# Stepwise changes to a minibinder against a bacterial amidohydrolase-related protein

The target was a bacterial amidohydrolase-related domain-containing protein.

Target sequence: MCHPNSNGELVDRFDNFYKTHVLGRPTNCSAALVALVLGGVFEKFPKVKVVFFECSAEWILYWMHRMDDDWEWAKDFPQISGMLKMAPSEYIRRNCYVTCEADEADLARPIAELGDDHILMASDYPHFDSEFPHTVAAIRGRKDLTGRQKDKILGENAARLLRL

Starting binder sequence: GEEARFALVSSSPGEENLDIVIEIRPDDDDDGILLTFYVINVDTEEEVEAEVLMSIFDLNVDSLERLVSIAIKMASQQ

In silico complex, binder last:
Amino acid sequence: MCHPNSNGELVDRFDNFYKTHVLGRPTNCSAALVALVLGGVFEKFPKVKVVFFECSAEWILYWMHRMDDDWEWAKDFPQISGMLKMAPSEYIRRNCYVTCEADEADLARPIAELGDDHILMASDYPHFDSEFPHTVAAIRGRKDLTGRQKDKILGENAARLLRL
Amino acid sequence: GEEARFALVSSSPGEENLDIVIEIRPDDDDDGILLTFYVINVDTEEEVEAEVLMSIFDLNVDSLERLVSIAIKMASQQ
Repeated sequence: MCHPNSNGELVDRFDNFYKTHVLGRPTNCSAALVALVLGGVFEKFPKVKVVFFECSAEWILYWMHRMDDDWEWAKDFPQISGMLKMAPSEYIRRNCYVTCEADEADLARPIAELGDDHILMASDYPHFDSEFPHTVAAIRGRKDLTGRQKDKILGENAARLLRL
Repeated sequence: GEEARFALVSSSPGEENLDIVIEIRPDDDDDGILLTFYVINVDTEEEVEAEVLMSIFDLNVDSLERLVSIAIKMASQQ
């Protein structure tokens, strides 16, 4: 369902598909994250888990830092401290998961900031099987991940999350 | 749209033994997001899946509470 004031109006002003694809998809993921975190959803529903697909992993680190920077002053306002009880990044680390691409340039920083339990490989979730063997091989070949981290990203995190 | 999937649920919906997982995907052709709800019984590991397309501006505590309640209610039907 589209809104008249949604990101679609911004994206529709671009004159080619490439601009639209590059900006529109990450913008909607980012807006959803802002709405969930700063809207108090994770404080109200502390056990809910949200997985952000198709936006890679790195983008969420920017928002963790951006939201925490503003939290330093926003927490002193009763409307905000009545809604959020801890820094926004703490909600993100607790409740949010991201998918990564097999060829993602950097997974070390997302792992350090978000945790290796919170990163999934999108092409195999929740139907992970042999349909994407070259994607599995790409993750297995990475030099910036331990063997255990590869196991987690390739399937164990999704299995734990969905109790498979 | 995607079809909703349902399974028989033997336990009461809404109890603390339910895990709720929400997948968020950006929509290529719309200004919205696709939400896929998984309501998972912790004891039996049975799950109900439902999908909804919504605007990011409609995403809040009230709307999620309603959507989760609907998913749980659908899980208690055939």

Nothing was measured in an assay; all structures and effects on binding were predicted by a model.

## 1. L64A

L64A seemed to leave predicted affinity where it was in the template, meaning the best design so far, here the starting binder. In the binder's helix, alanine touched target V41 as leucine had, but the binder repositioned. Its L59 lost target L36 and its V61 lost target V41 and K44, while its D30 and I56 reached target N28 and its V68 reached target F45. These gains may have offset the losses. The change was not kept.

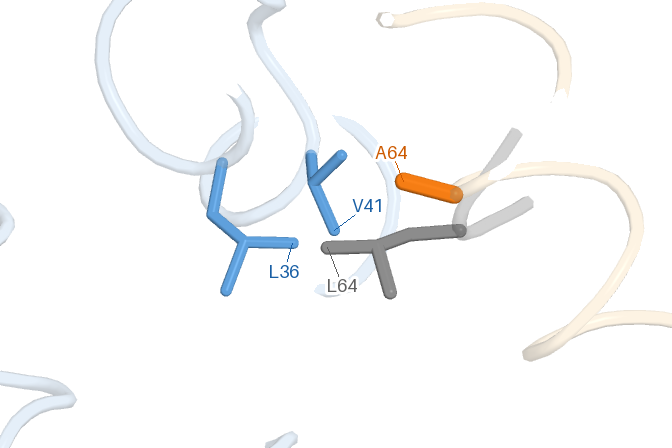
L64A near target L36 and V41, with the old binder laid onto the new pose, the old side chain gray, the new one orange and target residues blue. These views use one predicted model apiece and draw its polar contacts as dashes; the text goes by what most predictions agree on, which may be fewer bonds.

## 2. P26E

Given P26E, the binder was expected to bind the target worse. The proline, in the loop after the binder's first strand, had rested against target R25 and C29. Glutamate formed a salt bridge and a backbone hydrogen bond with target R25 but left C29. Binder G32 also lost its hydrogen bond to target N28, and binder V61 lost target F45. The new charge pair apparently could not replace the fit and rigidity of the ring, and P26 stayed.

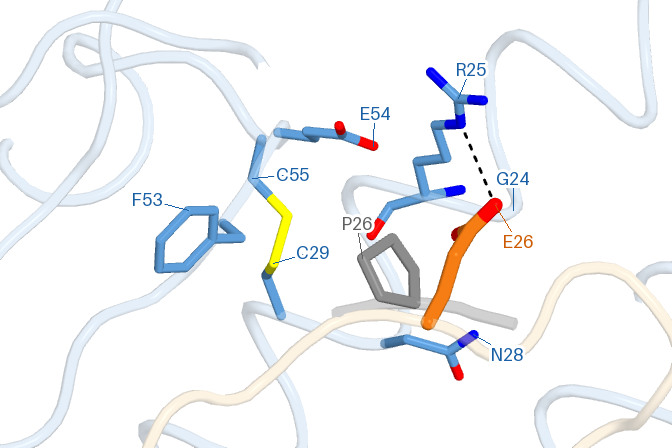
P26E with nearby target residues, including R25, N28 and C29.

## 3. S55E/N60M

Engineered into the template, S55E/N60M greatly loosened predicted binding. Binder S55, in the third strand, had made no consistent contact, and N60, in the following loop, had only grazed target V41. The mutant could not be placed reliably on the target. The sparse original contacts did not explain this, neither change could be singled out, and both were dropped.

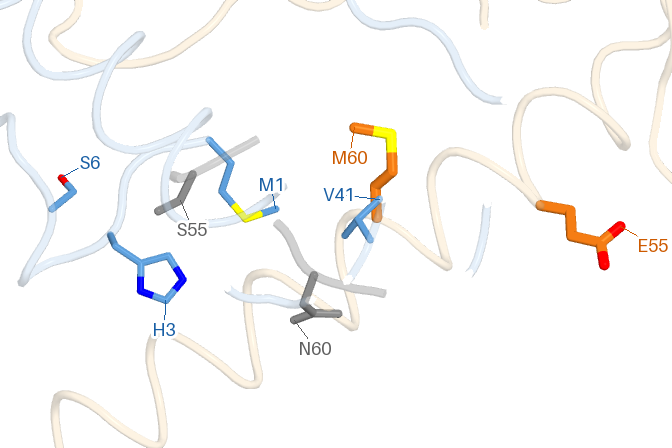
S55E/N60M laid onto the earlier design's pose, with target M1, H3, S6 and V41.

## 4. E45D/D58E

The modelled complex bearing E45D/D58E was likely no different in strength from that of the template. In the binder's third strand, D45 formed a salt bridge with target R163 that E45 had not made. Loop position 58 had no lasting contact with either side chain. An added charge pair thus brought no net gain, perhaps because water competes well for such groups. The template was unchanged.

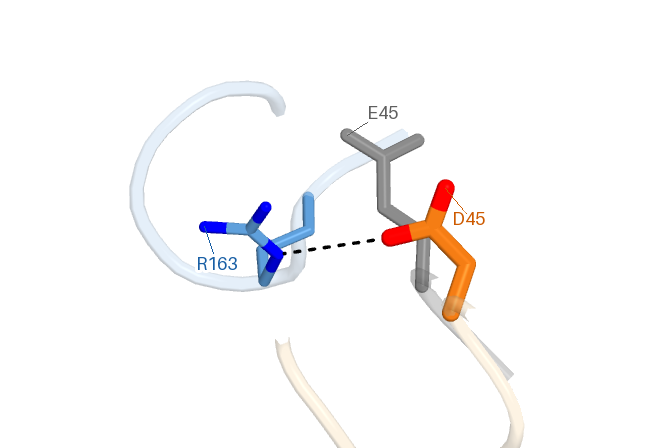
E45D beside target R163.

## 5. E16D/I20R

Introducing E16D/I20R gave a steep decline in predicted binding. Binder loop residue E16 had not engaged the target, whereas I20, in the first strand, had hydrogen-bonded backbone to backbone with target K49. No dependable binding mode was found for the mutant. Replacing a strand-favoring hydrophobic residue with a long, charged one may have disturbed this pairing, although I20R was not tested alone. Neither change was retained.

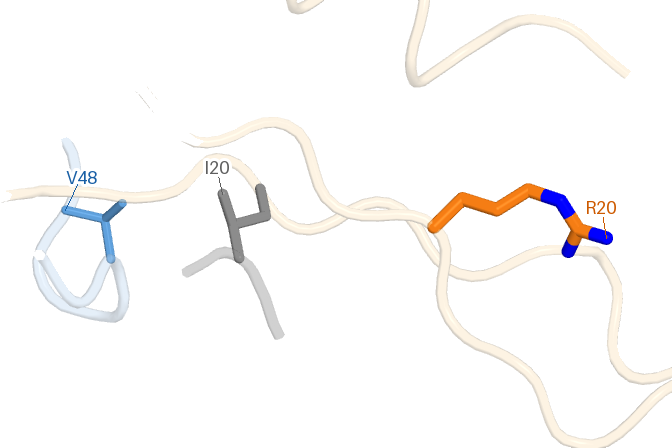
I20R laid onto the earlier design's pose, beside target V48.

## 6. P26K/V61I

Carrying P26K/V61I, the binder formed a predicted interaction far weaker than the template's. Lysine at binder position 26 lay against target G24 and R25 and, like the earlier glutamate, gave up C29. In the binder's helix, I61 kept target V41 and K44 but traded F45 for G40, and the binder sat differently overall. The result was consistent with a preference for proline at 26, though the bulkier isoleucine could also have contributed. Both changes were discarded.

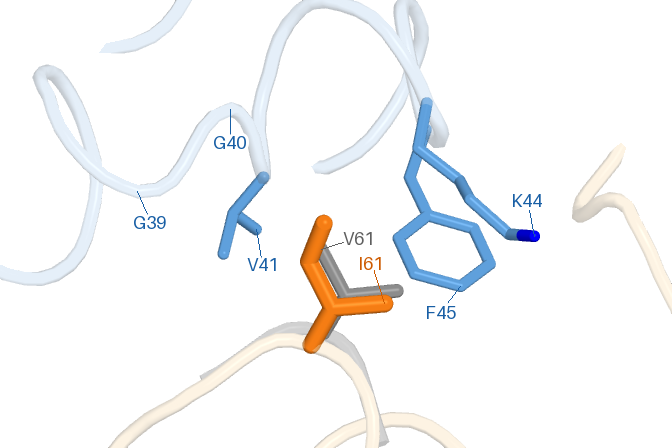
V61I with target G39, G40, V41, K44 and F45.

## 7. D27T

D27T appeared to leave predicted affinity higher. The position lay in the loop between the binder's first and second strands, where aspartate and threonine alike only brushed target N28. The contacts therefore did not explain the gain, which may have come from an effect on the loop's conformation. This mutant became the template.

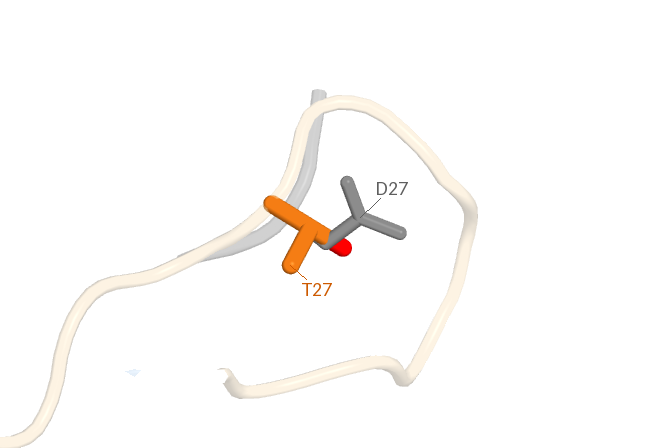
D27T, with no target residue close enough to be drawn.

## 8. Y38A

With Y38A, the binder was predicted to bind worse. The tyrosine, in the binder's second strand, had leaned on target L162, whereas alanine made no persistent contact. Binder V21, in the adjacent strand, also lost target L161 and L162. This wider loss of hydrophobic contact may have mattered more than removal of the ring itself. Y38 was retained.

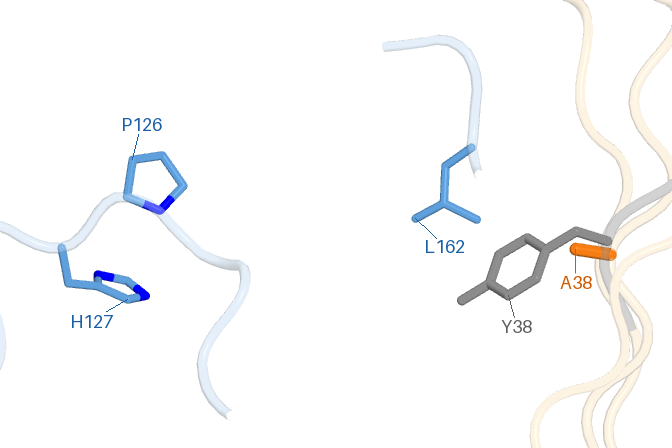
Y38A with target P126, H127 and L162.

## 9. E23M

Built into the template, E23M preserved predicted binding. In the binder's first strand, glutamate had lain against target F53. Methionine kept that contact and extended to target L162, while binder D31 gained contact with target N5. The additional nonpolar contact brought no evident benefit, and the change was not adopted.

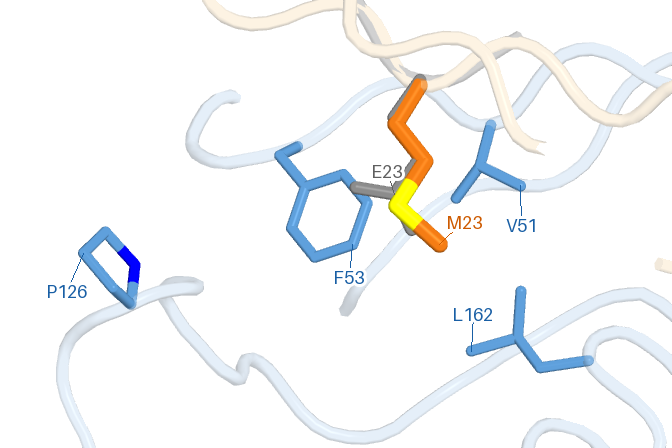
E23M with target V51, F53, P126 and L162.

## 10. E23V

The complex bearing E23V was also computed to be about as tight as the template's. Valine touched target V51 as well as F53, while binder P26 lost contact with target E54. Glutamate, methionine and valine all reached F53, suggesting that this position needed some aliphatic surface but not a particular charge. E23 remained.

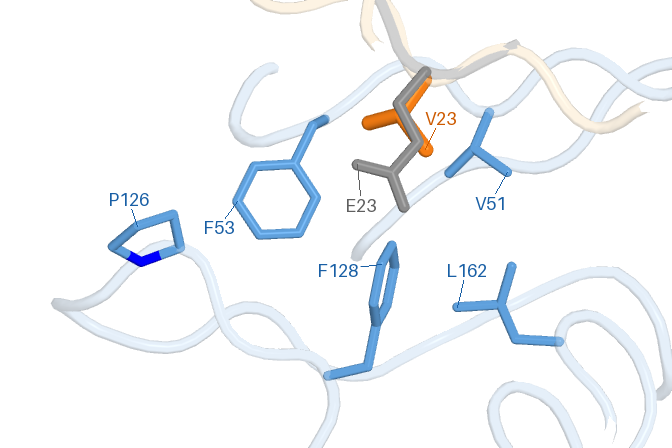
E23V with target V51, F53, P126, F128 and L162.

## 11. Y38S

Introducing Y38S produced no real shift in predicted binding. Like alanine, serine lost the contact with target L162, so that contact alone could not account for the earlier decline. Binder V21 again lost target L162 but this time kept L161. Meanwhile, binder E23 reached target L162 and binder D19 gained a salt bridge with target K49, which plausibly compensated. The template kept its tyrosine.

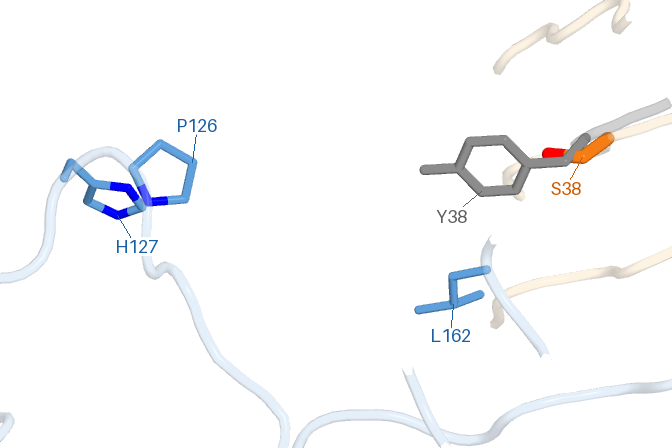
Y38S with target P126, H127 and L162.

## 12. T27E

Carrying T27E, the binder formed a modelled interaction that matched the template's. Glutamate, like threonine, made only glancing contact with target N28. Because an acidic residue was tolerated here, the earlier gain from D27T was unlikely to reflect simple removal of a negative charge. T27 was kept.

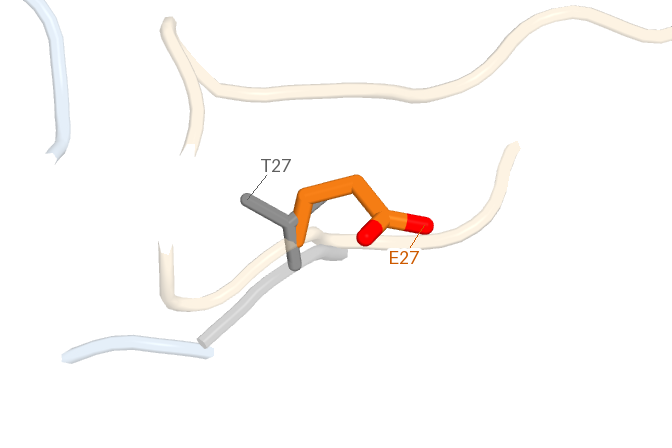
T27E, with no target residue close enough to be drawn.

## 13. D19R

D19R seemed to leave predicted affinity much lower. The aspartate, in the binder's first strand, had formed a salt bridge with target R163. Arginine instead hydrogen-bonded to the backbone of target R160, the binder moved, and its P26 lost target E54. Placing a positive charge near target K49, R160 and R163 probably exchanged attraction for repulsion. The change was rejected.

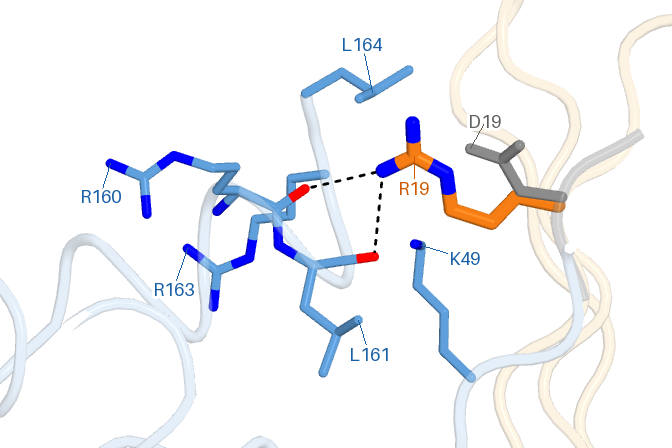
D19R with target K49, R160, L161, R163 and L164.

## 14. I33T

Given I33T, the binder was expected to bind far worse. The isoleucine, in the binder's second strand, had lightly touched target N28 and A32, and threonine retained only the touch on N28. The binder settled differently, and its P26 lost target E54. Such light contacts hardly explained so large an effect, so the hydrophobic side chain may have been supporting the binder's own structure. I33 stayed.

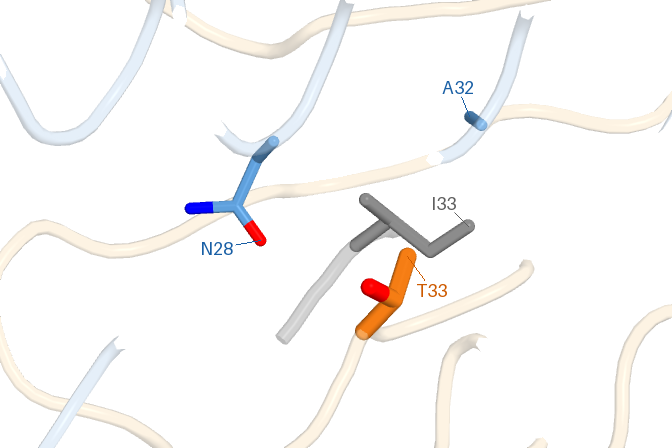
I33T with target N28 and A32.

## 15. I24N

Engineered into the template, I24N sharply loosened predicted binding. Binder I24 had nestled against target A32, V50 and F52, while its backbone paired with target V51 and F53. With asparagine, the model found no convincing placement for the binder. A polar amide was probably ill suited to this hydrophobic site, and asparagine also favors strands less than isoleucine does. The change was not carried forward.

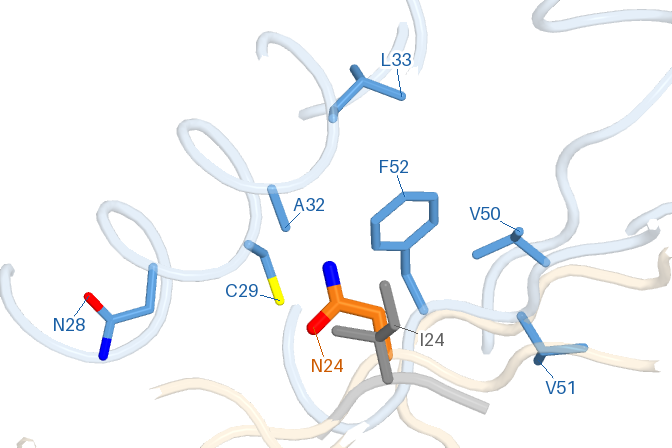
I24N laid onto the earlier design's pose, among target residues including A32, V50 and F52.

## 16. G32K

The complex bearing G32K was predicted to be tighter than the template's. Glycine, in the binder's second strand, had made a backbone hydrogen bond to target N28, which lysine scarcely touched. Elsewhere, binder E23 gained packing and a hydrogen bond with target Y125, and binder P26 exchanged target C55 for N28. The benefit therefore looked indirect, possibly because replacing a flexible glycine steadied the strand. This mutant became the template.

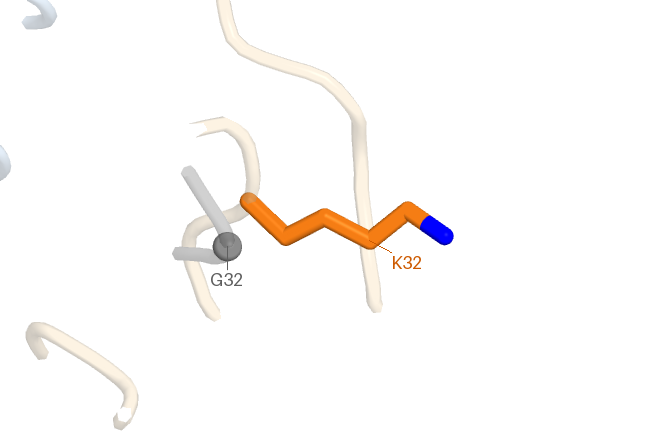
G32K, with no target residue close enough to be drawn.

## 17. I40Y/E47R

Introducing I40Y/E47R gave an improvement in predicted binding. In the binder's second strand, I40 had just reached target R163, whereas tyrosine lay against it, as aromatic rings often do with arginine. In the third strand, E47 had made no stable contact, but arginine hydrogen-bonded to the backbone of target L162 and R163. Binder V42 lost its contact with target R163. The gain could not be divided between the changes, and both entered the template.

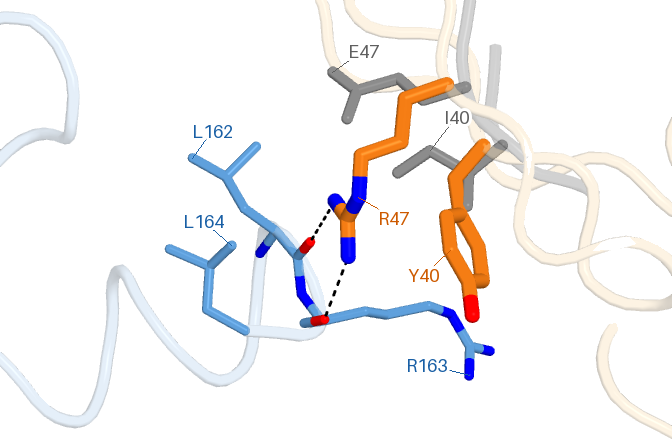
I40Y/E47R with target L162, R163 and L164.

## 18. Y40D

Carrying Y40D, the binder formed a predicted interaction weaker than the template's. Aspartate still contacted target R163 and added a salt bridge to it, but binder R47 lost its hydrogen bond to that residue's backbone. The charge pair apparently did not make up for the ring and the lost bond. Y40 was retained.

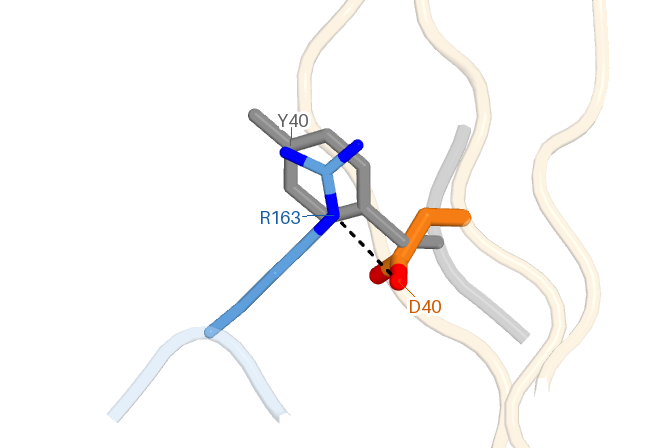
Y40D beside target R163.

## Final design and target preferences

The best design carried D27T/G32K/I40Y/E47R. Its predicted binding was far better than that of the starting binder, and its interface was modelled with confidence.

Final binder sequence: GEEARFALVSSSPGEENLDIVIEIRPTDDDDKILLTFYVYNVDTEERVEAEVLMSIFDLNVDSLERLVSIAIKMASQQ

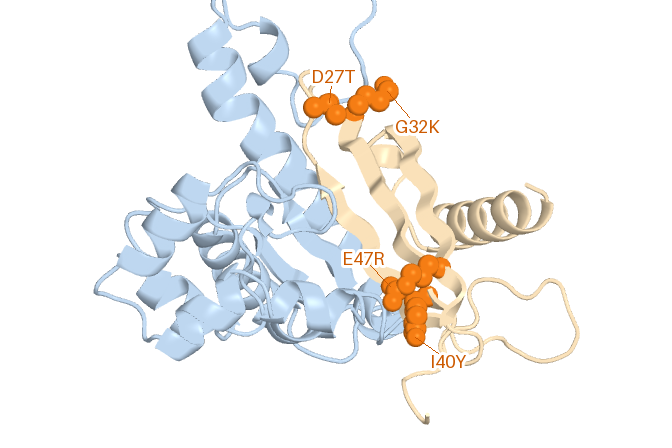
The final complex, with the target pale blue, the binder pale orange and side chains that differ from the start as orange spheres.

The predictions favored a binder strand that paired through I20, I22 and I24 with the backbone of target K49, V51 and F53. Binder position 24 called for a hydrophobic side chain against target A32, V50 and F52, whereas position 23 accepted glutamate, methionine or valine. Binder L59, V61 and L64 covered a further nonpolar surface around target A35, L36, V41 and F45, although alanine was tolerated at 64.

Near the target's C-terminus, the predictions favored an acid at binder position 19 and tyrosine at 40 facing target R163, together with arginine at 47 reaching the target backbone. Binder V21 and Y38 covered target L162, with serine but not alanine an even substitute at 38. Around target R25 and N28, the preferred binder residues were proline at 26, threonine or glutamate rather than aspartate at 27, lysine rather than glycine at 32, and isoleucine at 33.

The changes to avoid were a positive charge at binder position 19, polar replacements at 24 or 33, charged replacements of P26, and the pairs S55E/N60M and E16D/I20R. New salt bridges did not by themselves improve predicted binding, least of all when they came at the cost of existing packing or hydrogen bonds.